# Substitutions in a minibinder against a bacterial DUF1971 protein

The binder covered a surface formed by the two ends of the target chain, a bacterial DUF1971 domain-containing protein. A strand near the N terminus supplied one part, and a short helix bearing two aromatic residues, followed by the C-terminal tail, supplied the other. All complexes were modeled, so both structures and binding outcomes are predictions rather than measurements.

Target sequence: MAKELICYKRMPVWTADRLPQMFREKHNTKVGTWGKLTVLKGQLKFFELNEDGSVIAEHLFSAGSESPFVEPQSWHRVEAASDDLECFLEFYCTPEDYFSKNTI

Starting binder, 81 residues: QHRVTESDLLARLARRHGVPVDEFKVRLTRAIARDPEGLEAMAEPRRRTRLIARLIARDLGHPALARDYLRSVREARRAQQ

Predicted complex (target, then binder):
């Protein structure tokens, strides 16, 4: 019943001054791709956006708190909310997509 | 144009060996997620083949399927040279 997701990529740890510009600007995840942000230290602000860039919601992610999955195709951006931020991003997909994207 | 995916091969072999396809893929995915080198191994074709074969044989308990998988992958790769 519940959707099974598997991590297929883990990005390097980012600090506040190395948070990629692409993620600080409006962007979305691909069809069939979920994102999961993990805050190791400090705080990260997450903005849920409409396609036109207007803000639906703001969320503050802190170390020790479990972040929800970022749904496929959802528009968002992030910004460091503390100077000591350390975080990383993982990409997830379904088991069928996981094996279907790999050729022999 | 015609490319054999891991998904297609795994489904065919599961059927051949009488193993429910969807359950097999879910169990294999979980085994990969538990493996400490799974993420990196799955990114490289040769490492992926060895990992999948080992997990099918040991974790899922289907050694005959695992041997069939290794043979099928070798045959498919030779056909593509």
């Amino acid at each position: 019943m519940a959707k099974e997701l598997i991590c297929y990529k883990r990005m390097p740890v980012w600090t506040a001054d190395r948070l990629p510009q692409m993620f600080r600007e409006k962007h979305n995840t691909k069809v069939g791709t979920w994102g999961k942000l993990t805050v190791l230290k400090g705080q990260l602000k997450f903005f849920e956006l409409n396609e036109d860039g207007s803000v639906i919601a703001e969320h503050l992610f802190s170390a020790g708190s479990e972040s929800p999955f970022v749904e496929p195709q959802s528009w968002h951006r992030v910004e460091a909310a503390s100077d000591d931020l350390e975080c990383f991003l993982e990409f997830y997909c379904t088991p069928e997509d996981y094996f279907s994207k790999n050729t022999i | 144009q015609h490319r054999v995916t891991e998904s297609d091969l795994l489904a065919r072999l599961a059927r051949r060996h009488g193993v429910p396809v969807d359950e097999f893929k879910v169990r294999l995915t979980r085994a990969i997620a538990r493996d400490p080198e799974g993420l990196e191994a799955m990114a490289e074709p040769r490492r992926r083949t060895r990992l999948i074969a080992r997990l099918i044989a040991r974790d899922l308990g289907h050694p005959a399927l695992a041997r069939d998988y290794l043979r099928s992958v070798r045959e498919a790769r030779r056909a593509q040279q």

In the starting complex, target F99 lay against binder E6, S7, L10, K25, L28, I32 and M42. Binder L39 rested on the target strand, while binder V4, E6, L9 and V73 met the target's last residue, I104. Each mutant was made from the best binder so far, called the incumbent, and compared with it.

## 1. K to L at position 25

Substituting K to L at position 25 made binding less likely, by the model. The lysine, in binder helix 2, had lain against target F99. Although leucine generally suits aromatic neighbors, the mutant could not be placed reliably, leaving the cause unclear.

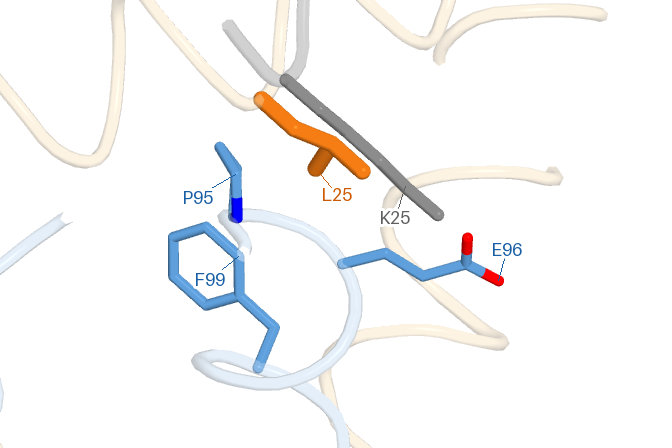
K to L at position 25, with the old side chain gray, the new one orange, and target P95, E96 and F99 blue. In every panel, a dashed line is a polar contact in that particular model; the discussion ignores those that don't recur across predictions.

## 2. L to A at position 39 and M to L at position 42

Together, L to A at position 39 and M to L at position 42 were expected to hurt greatly. In binder helix 3, L39 had covered target C7, Y8 and R10, and M42 had met target Y98 and F99. No dependable complex emerged. Lost nonpolar coverage was a plausible cause, but the two effects could not be separated.

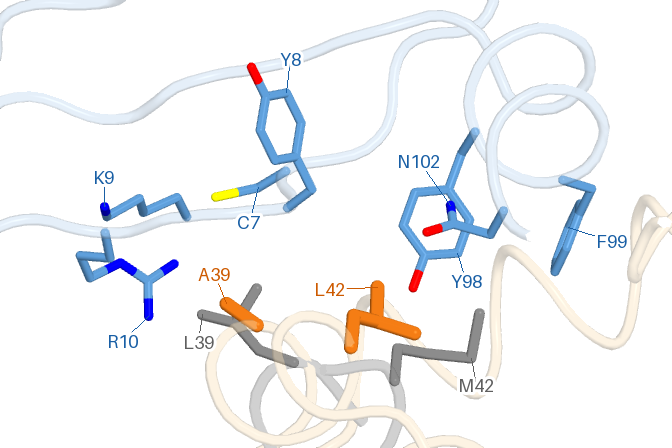
L to A at position 39 and M to L at position 42, with target C7 to R10, Y98 and F99.

## 3. E to T at position 6

With E to T at position 6, the design was more likely to bind, by the model, and became the incumbent. This helix 1 residue still touched target F99 and I104 but no longer N102. Binder A33 gained target I6, while binder V4 and S7 lost backbone hydrogen bonds and M42 lost target F99. Removing a charge beside two nonpolar side chains may have helped, though the contacts alone did not explain the gain.

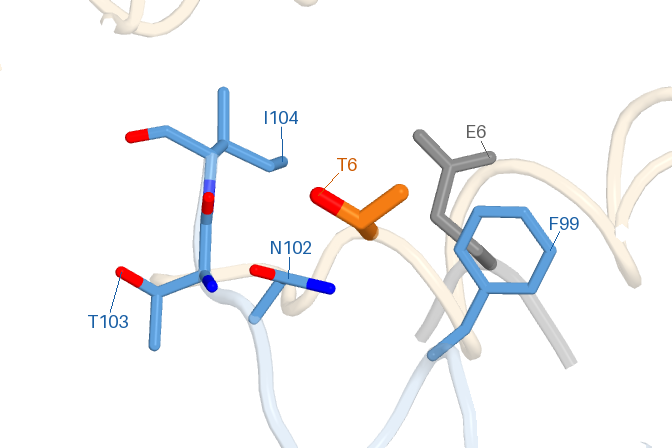
E to T at position 6, with target F99, N102, T103 and I104.

## 4. T to Y at position 6 and R to A at position 48

The model rated T to Y at position 6 with R to A at position 48 far less likely to bind. Binder T6 had adjoined target F99 and I104, and R48, in binder helix 4, had hydrogen-bonded to the backbone of target T103. The mutant's placement was uncertain. Crowding by tyrosine or loss of that bond could have contributed.

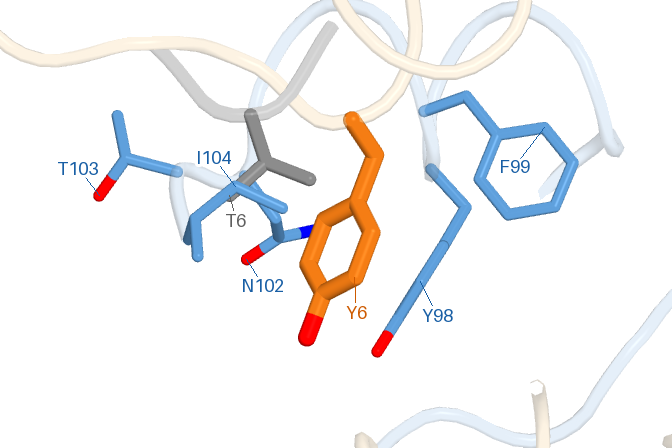
T to Y at position 6, with target Y98, F99 and N102 to I104.

## 5. L to R at position 39

L to R at position 39 was expected to hurt severely. The leucine had spanned target C7 through R10, and the mutant had no trustworthy docking arrangement. Arginine would bring positive charge toward target K9 and R10, probably a poor exchange for nonpolar packing.

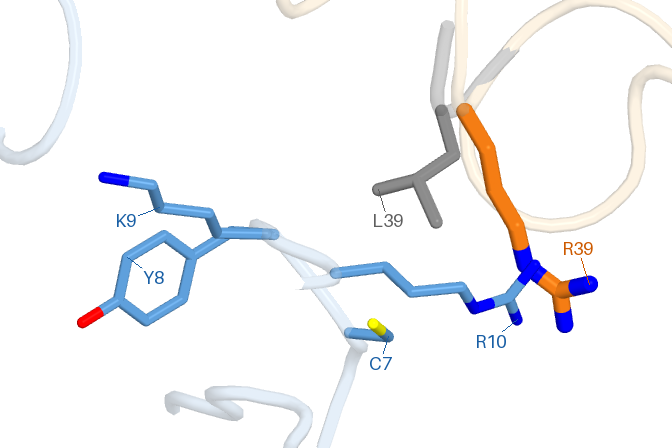
L to R at position 39, overlaid on the earlier design's pose, with target C7 to R10.

## 6. I to V at position 32 and A to I at position 76

Combining I to V at position 32 with A to I at position 76 was expected to help, and both were carried forward. In helix 2, the smaller valine kept target Y98 but lost F99. In helix 5, isoleucine reached target I104, where alanine had made no lasting contact. Binder V4 regained its backbone hydrogen bond with I104, and binder T6 formed hydrogen bonds with target N102. Better enclosure of the tail may explain the result, although neither substitution was tried alone.

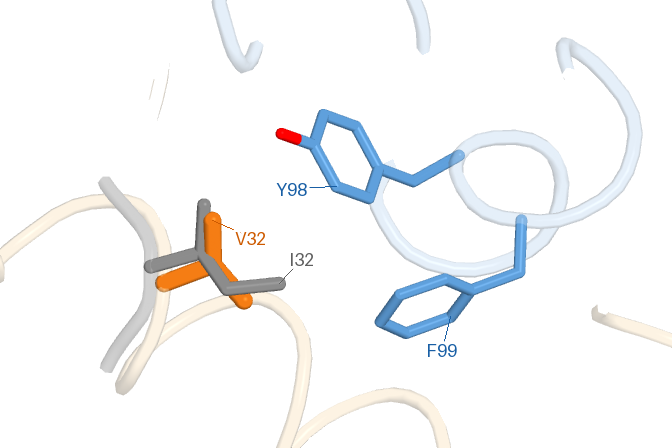
I to V at position 32, with target Y98 and F99.

## 7. L to N at position 39

Binding became far less likely, by the model, with L to N at position 39. Leucine had lain against target C7, Y8 and R10, whereas asparagine only grazed C7, R10 and Y98. Binder A33 also lost target I6. The smaller, polar side chain apparently could not cover the strand.

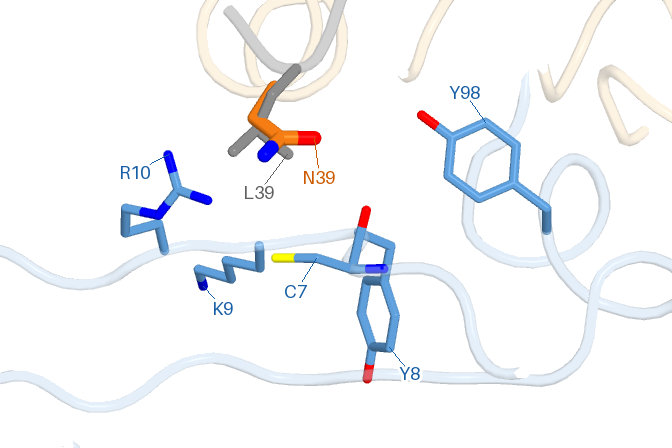
L to N at position 39, with target C7 to R10 and Y98.

## 8. T to A at position 29

The mutant with T to A at position 29 was more likely to bind, by the model, and replaced the incumbent. This helix 2 position gave up target I6 and a hydrogen bond to the P95 backbone, kept its packing against P95 and Y98, and gained F99. Binder V32 also reached target F99, and binder L39 reached target K9. The smaller side chain probably let the helix settle closer, outweighing the lost bond.

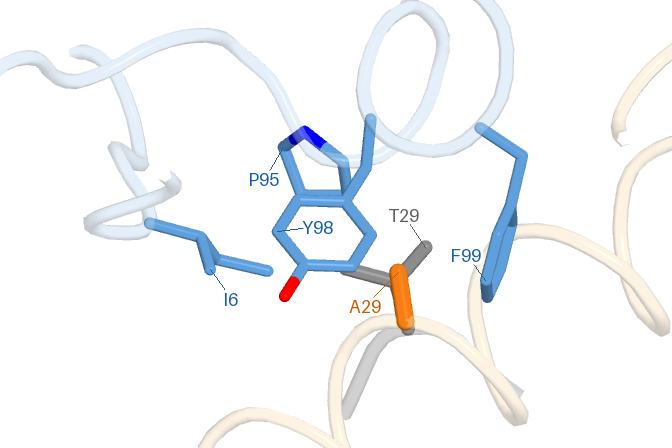
T to A at position 29, with target I6, P95, Y98 and F99.

## 9. S to L at position 7 and A to F at position 29

S to L at position 7 plus A to F at position 29 was expected to hurt greatly. Binder S7, in helix 1, had met target F99 and S100, while binder A29 had fitted against target P95, Y98 and F99. The model found no reliable arrangement. A phenyl ring may have overfilled the alanine's space, but the leucine could also have contributed.

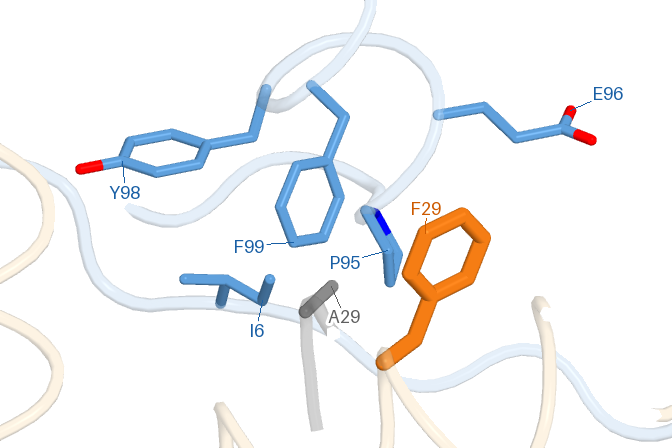
A to F at position 29, with target I6, P95, E96, Y98 and F99.

## 10. L to A at position 10 and A to R at position 29

Pairing L to A at position 10 with A to R at position 29 left the design far less likely to bind, by the model. Both original residues had touched target F99, and the new contacts could not be assigned with confidence. Less nonpolar surface on helix 1, a long charged residue facing the target helix, or both may have been responsible.

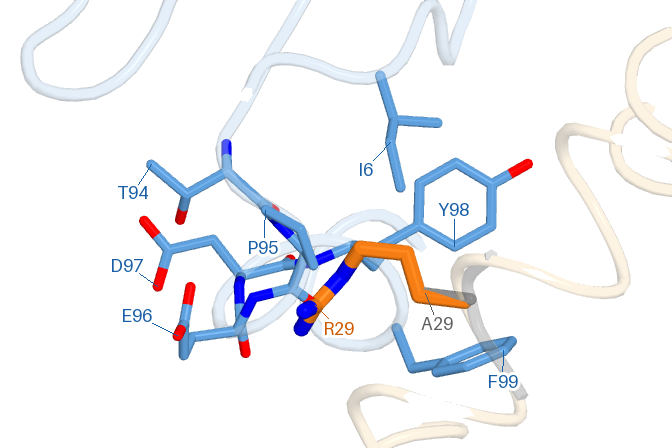
A to R at position 29, overlaid on the earlier design's pose, with target I6 and T94 to F99.

## 11. R to E at position 12 and S to A at position 72

R to E at position 12 and S to A at position 72 were together expected to make little difference, and the incumbent stayed. These positions, in helices 1 and 5, made no consistent target contact before or after, which probably explains why even a charge reversal was tolerated.

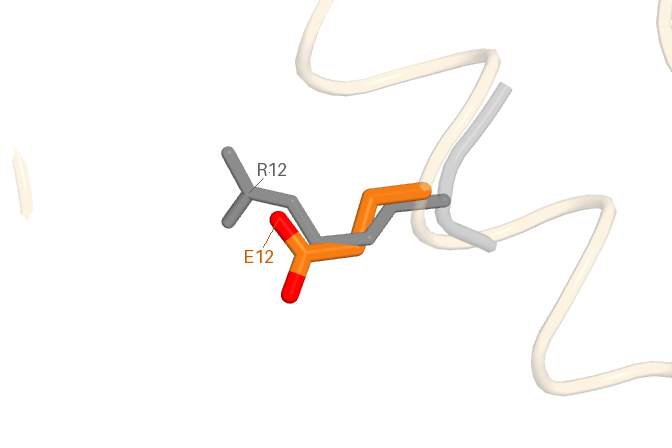
R to E at position 12, with no target residue near enough to draw.

## 12. L to Q at position 39

By the model, L to Q at position 39 lowered the likelihood of binding. Packing along target C7 through R10 dwindled to glancing contact with C7 and R10. As with asparagine, a polar amide seemed a poor replacement for leucine, although the penalty was smaller.

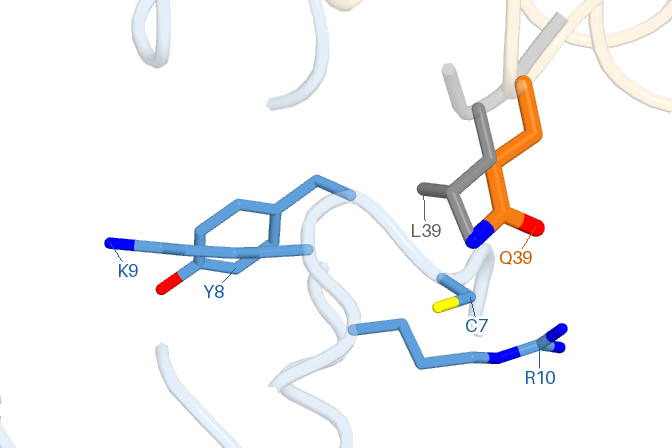
L to Q at position 39, with target C7 to R10.

## 13. A to K at position 29 and I to T at position 52

A to K at position 29 combined with I to T at position 52 was expected to hurt severely. Binder I52, in helix 4, had touched target F99, as had binder A29, and the mutant could not be confidently positioned. Both substitutions added polarity near that ring. The result again suggested limited room at position 29, without isolating it.

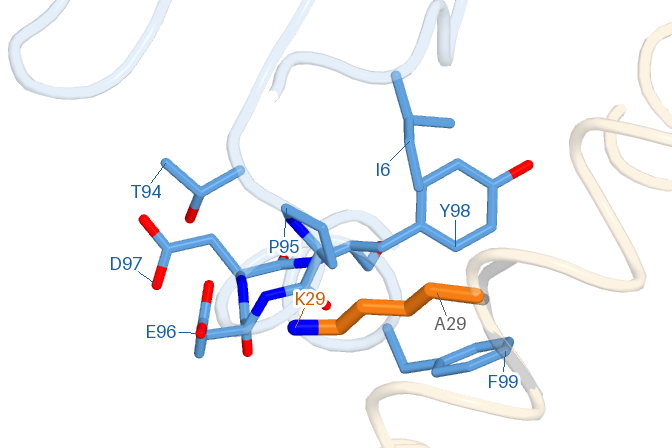
A to K at position 29, overlaid on the earlier design's pose, with target I6 and T94 to F99.

## 14. L to I at position 10

After L to I at position 10, binding was about as likely as before, by the model, and the incumbent was retained. Isoleucine, similar in size and equally nonpolar, preserved the contact with target F99. Binder R77 lost target I104 at no evident cost.

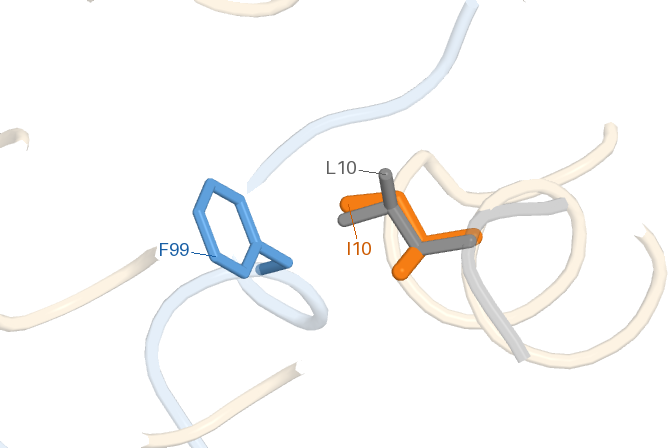
L to I at position 10, with target F99.

## 15. R to S at position 48

R to S at position 48 was expected neither to help nor to hurt, and was not kept. Serine lost the arginine's packing against target N102 and its hydrogen bond to the T103 backbone, and binder S7 lost target S100. Binder T6 made additional contacts with N102, perhaps compensating.

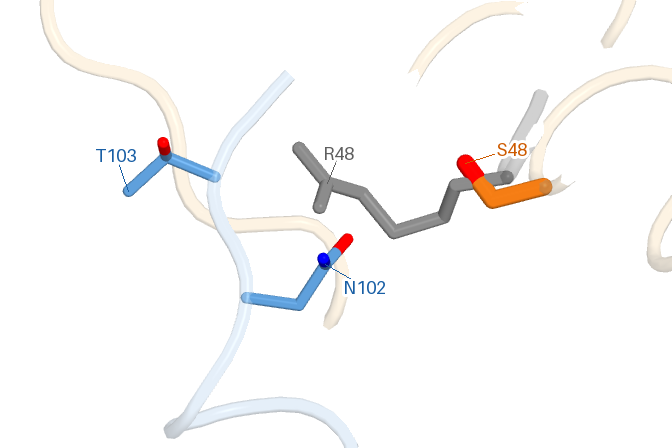
R to S at position 48, with target N102 and T103.

## 16. L to K at position 10

The model judged the mutant with L to K at position 10 less likely to bind. Lysine still touched target F99, and binder R30 gained target P95, but binder R3 and V4 lost their hold on target T103 and I104. A charge beside the ring may have disturbed how the binder's N terminus met the tail.

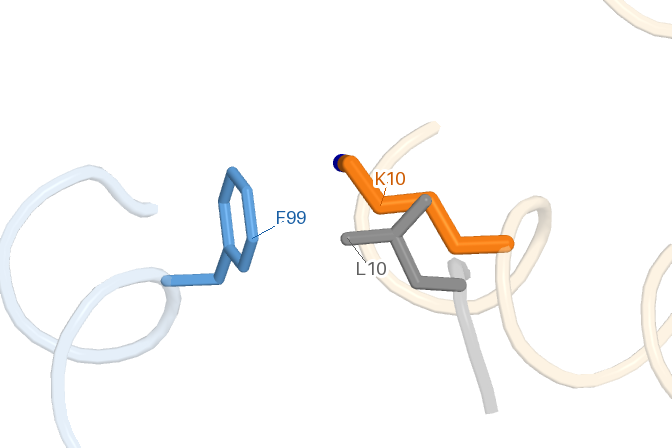
L to K at position 10, with target F99.

## 17. S to Q at position 7

S to Q at position 7 left the modeled likelihood of binding essentially unchanged, so serine stayed. Glutamine kept the packing against target F99 and S100 and the hydrogen bond with F99. That bond joined two backbones and presumably did not require serine.

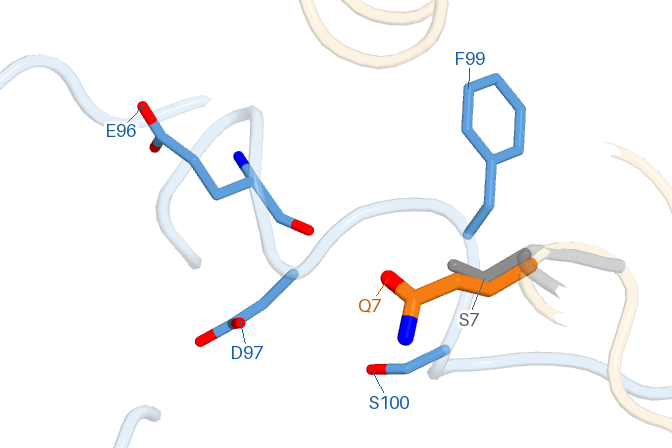
S to Q at position 7, with target E96, D97, F99 and S100.

## 18. Y to E at position 69

Y to E at position 69 was expected to be neutral and was not adopted. The helix 5 tyrosine had only brushed target I104, and glutamate made no persistent contact, consistent with a peripheral position. Binder R48 gained a hydrogen bond to target N102, while binder R77 lost I104.

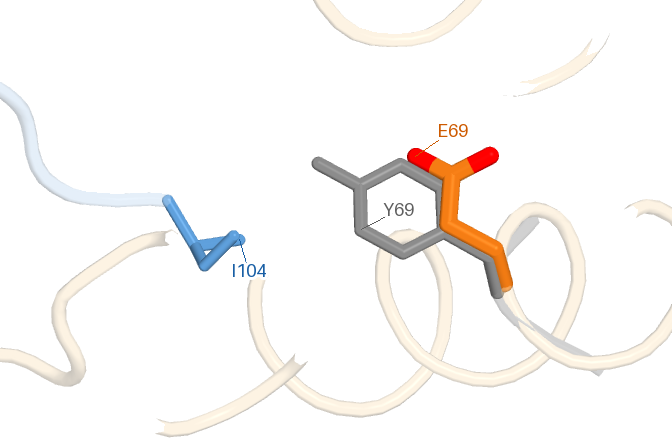
Y to E at position 69, with target I104.

## 19. L to V at position 10

With L to V at position 10, the model found binding about equally likely, and the incumbent stood. The shorter valine no longer reliably reached target F99, and binder R77 lost target I104. Taken with isoleucine and lysine, this suggested that nonpolar character mattered more here than touching the ring.

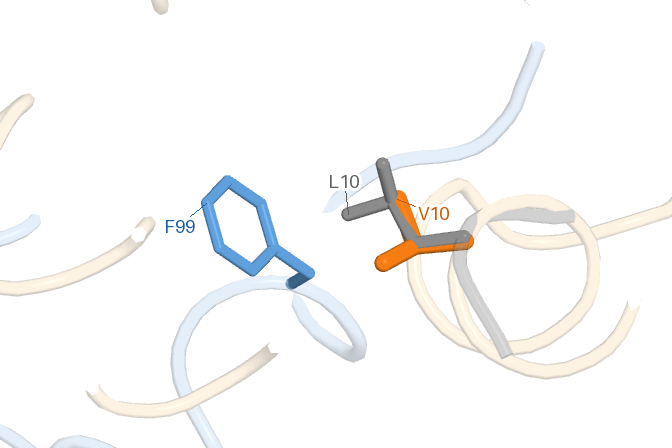
L to V at position 10, with target F99.

## The best design and what the predictions favor

The best design was mutant 8, which was far more likely to bind than the start, by the model. It carried E to T at position 6, T to A at position 29, I to V at position 32 and A to I at position 76.

Final binder: QHRVTTSDLLARLARRHGVPVDEFKVRLARAVARDPEGLEAMAEPRRRTRLIARLIARDLGHPALARDYLRSVREIRRAQQ

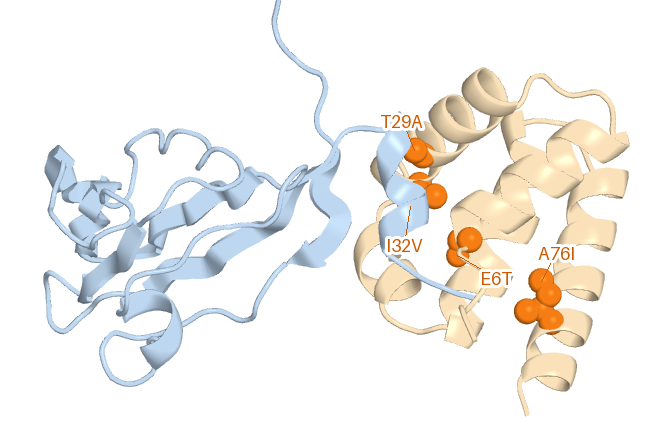
The final complex, with the target pale blue, the binder pale orange, and side chains that differ from the start as orange spheres.

The predictions favored nonpolar coverage of the target's strand, helix and tail. Along target C7 to R10, they favored leucine at binder position 39 over arginine, asparagine or glutamine. Around target P95, Y98 and F99, they favored a small alanine at binder position 29 amid nonpolar L28, V32, M42 and I52, with leucine, isoleucine or valine at position 10. At the tail, they favored threonine over glutamate at binder position 6, and the best design surrounded target I104 with binder V4, L9, V73, I76 and R77.

Binder positions 7, 12, 48, 69 and 72 each tolerated a substitution. The predictions argued against polar residues at position 39 and against the charged residues tried beside target F99 at positions 6 and 10. Large residues at position 29 also appeared best avoided, although each was tried only alongside another substitution.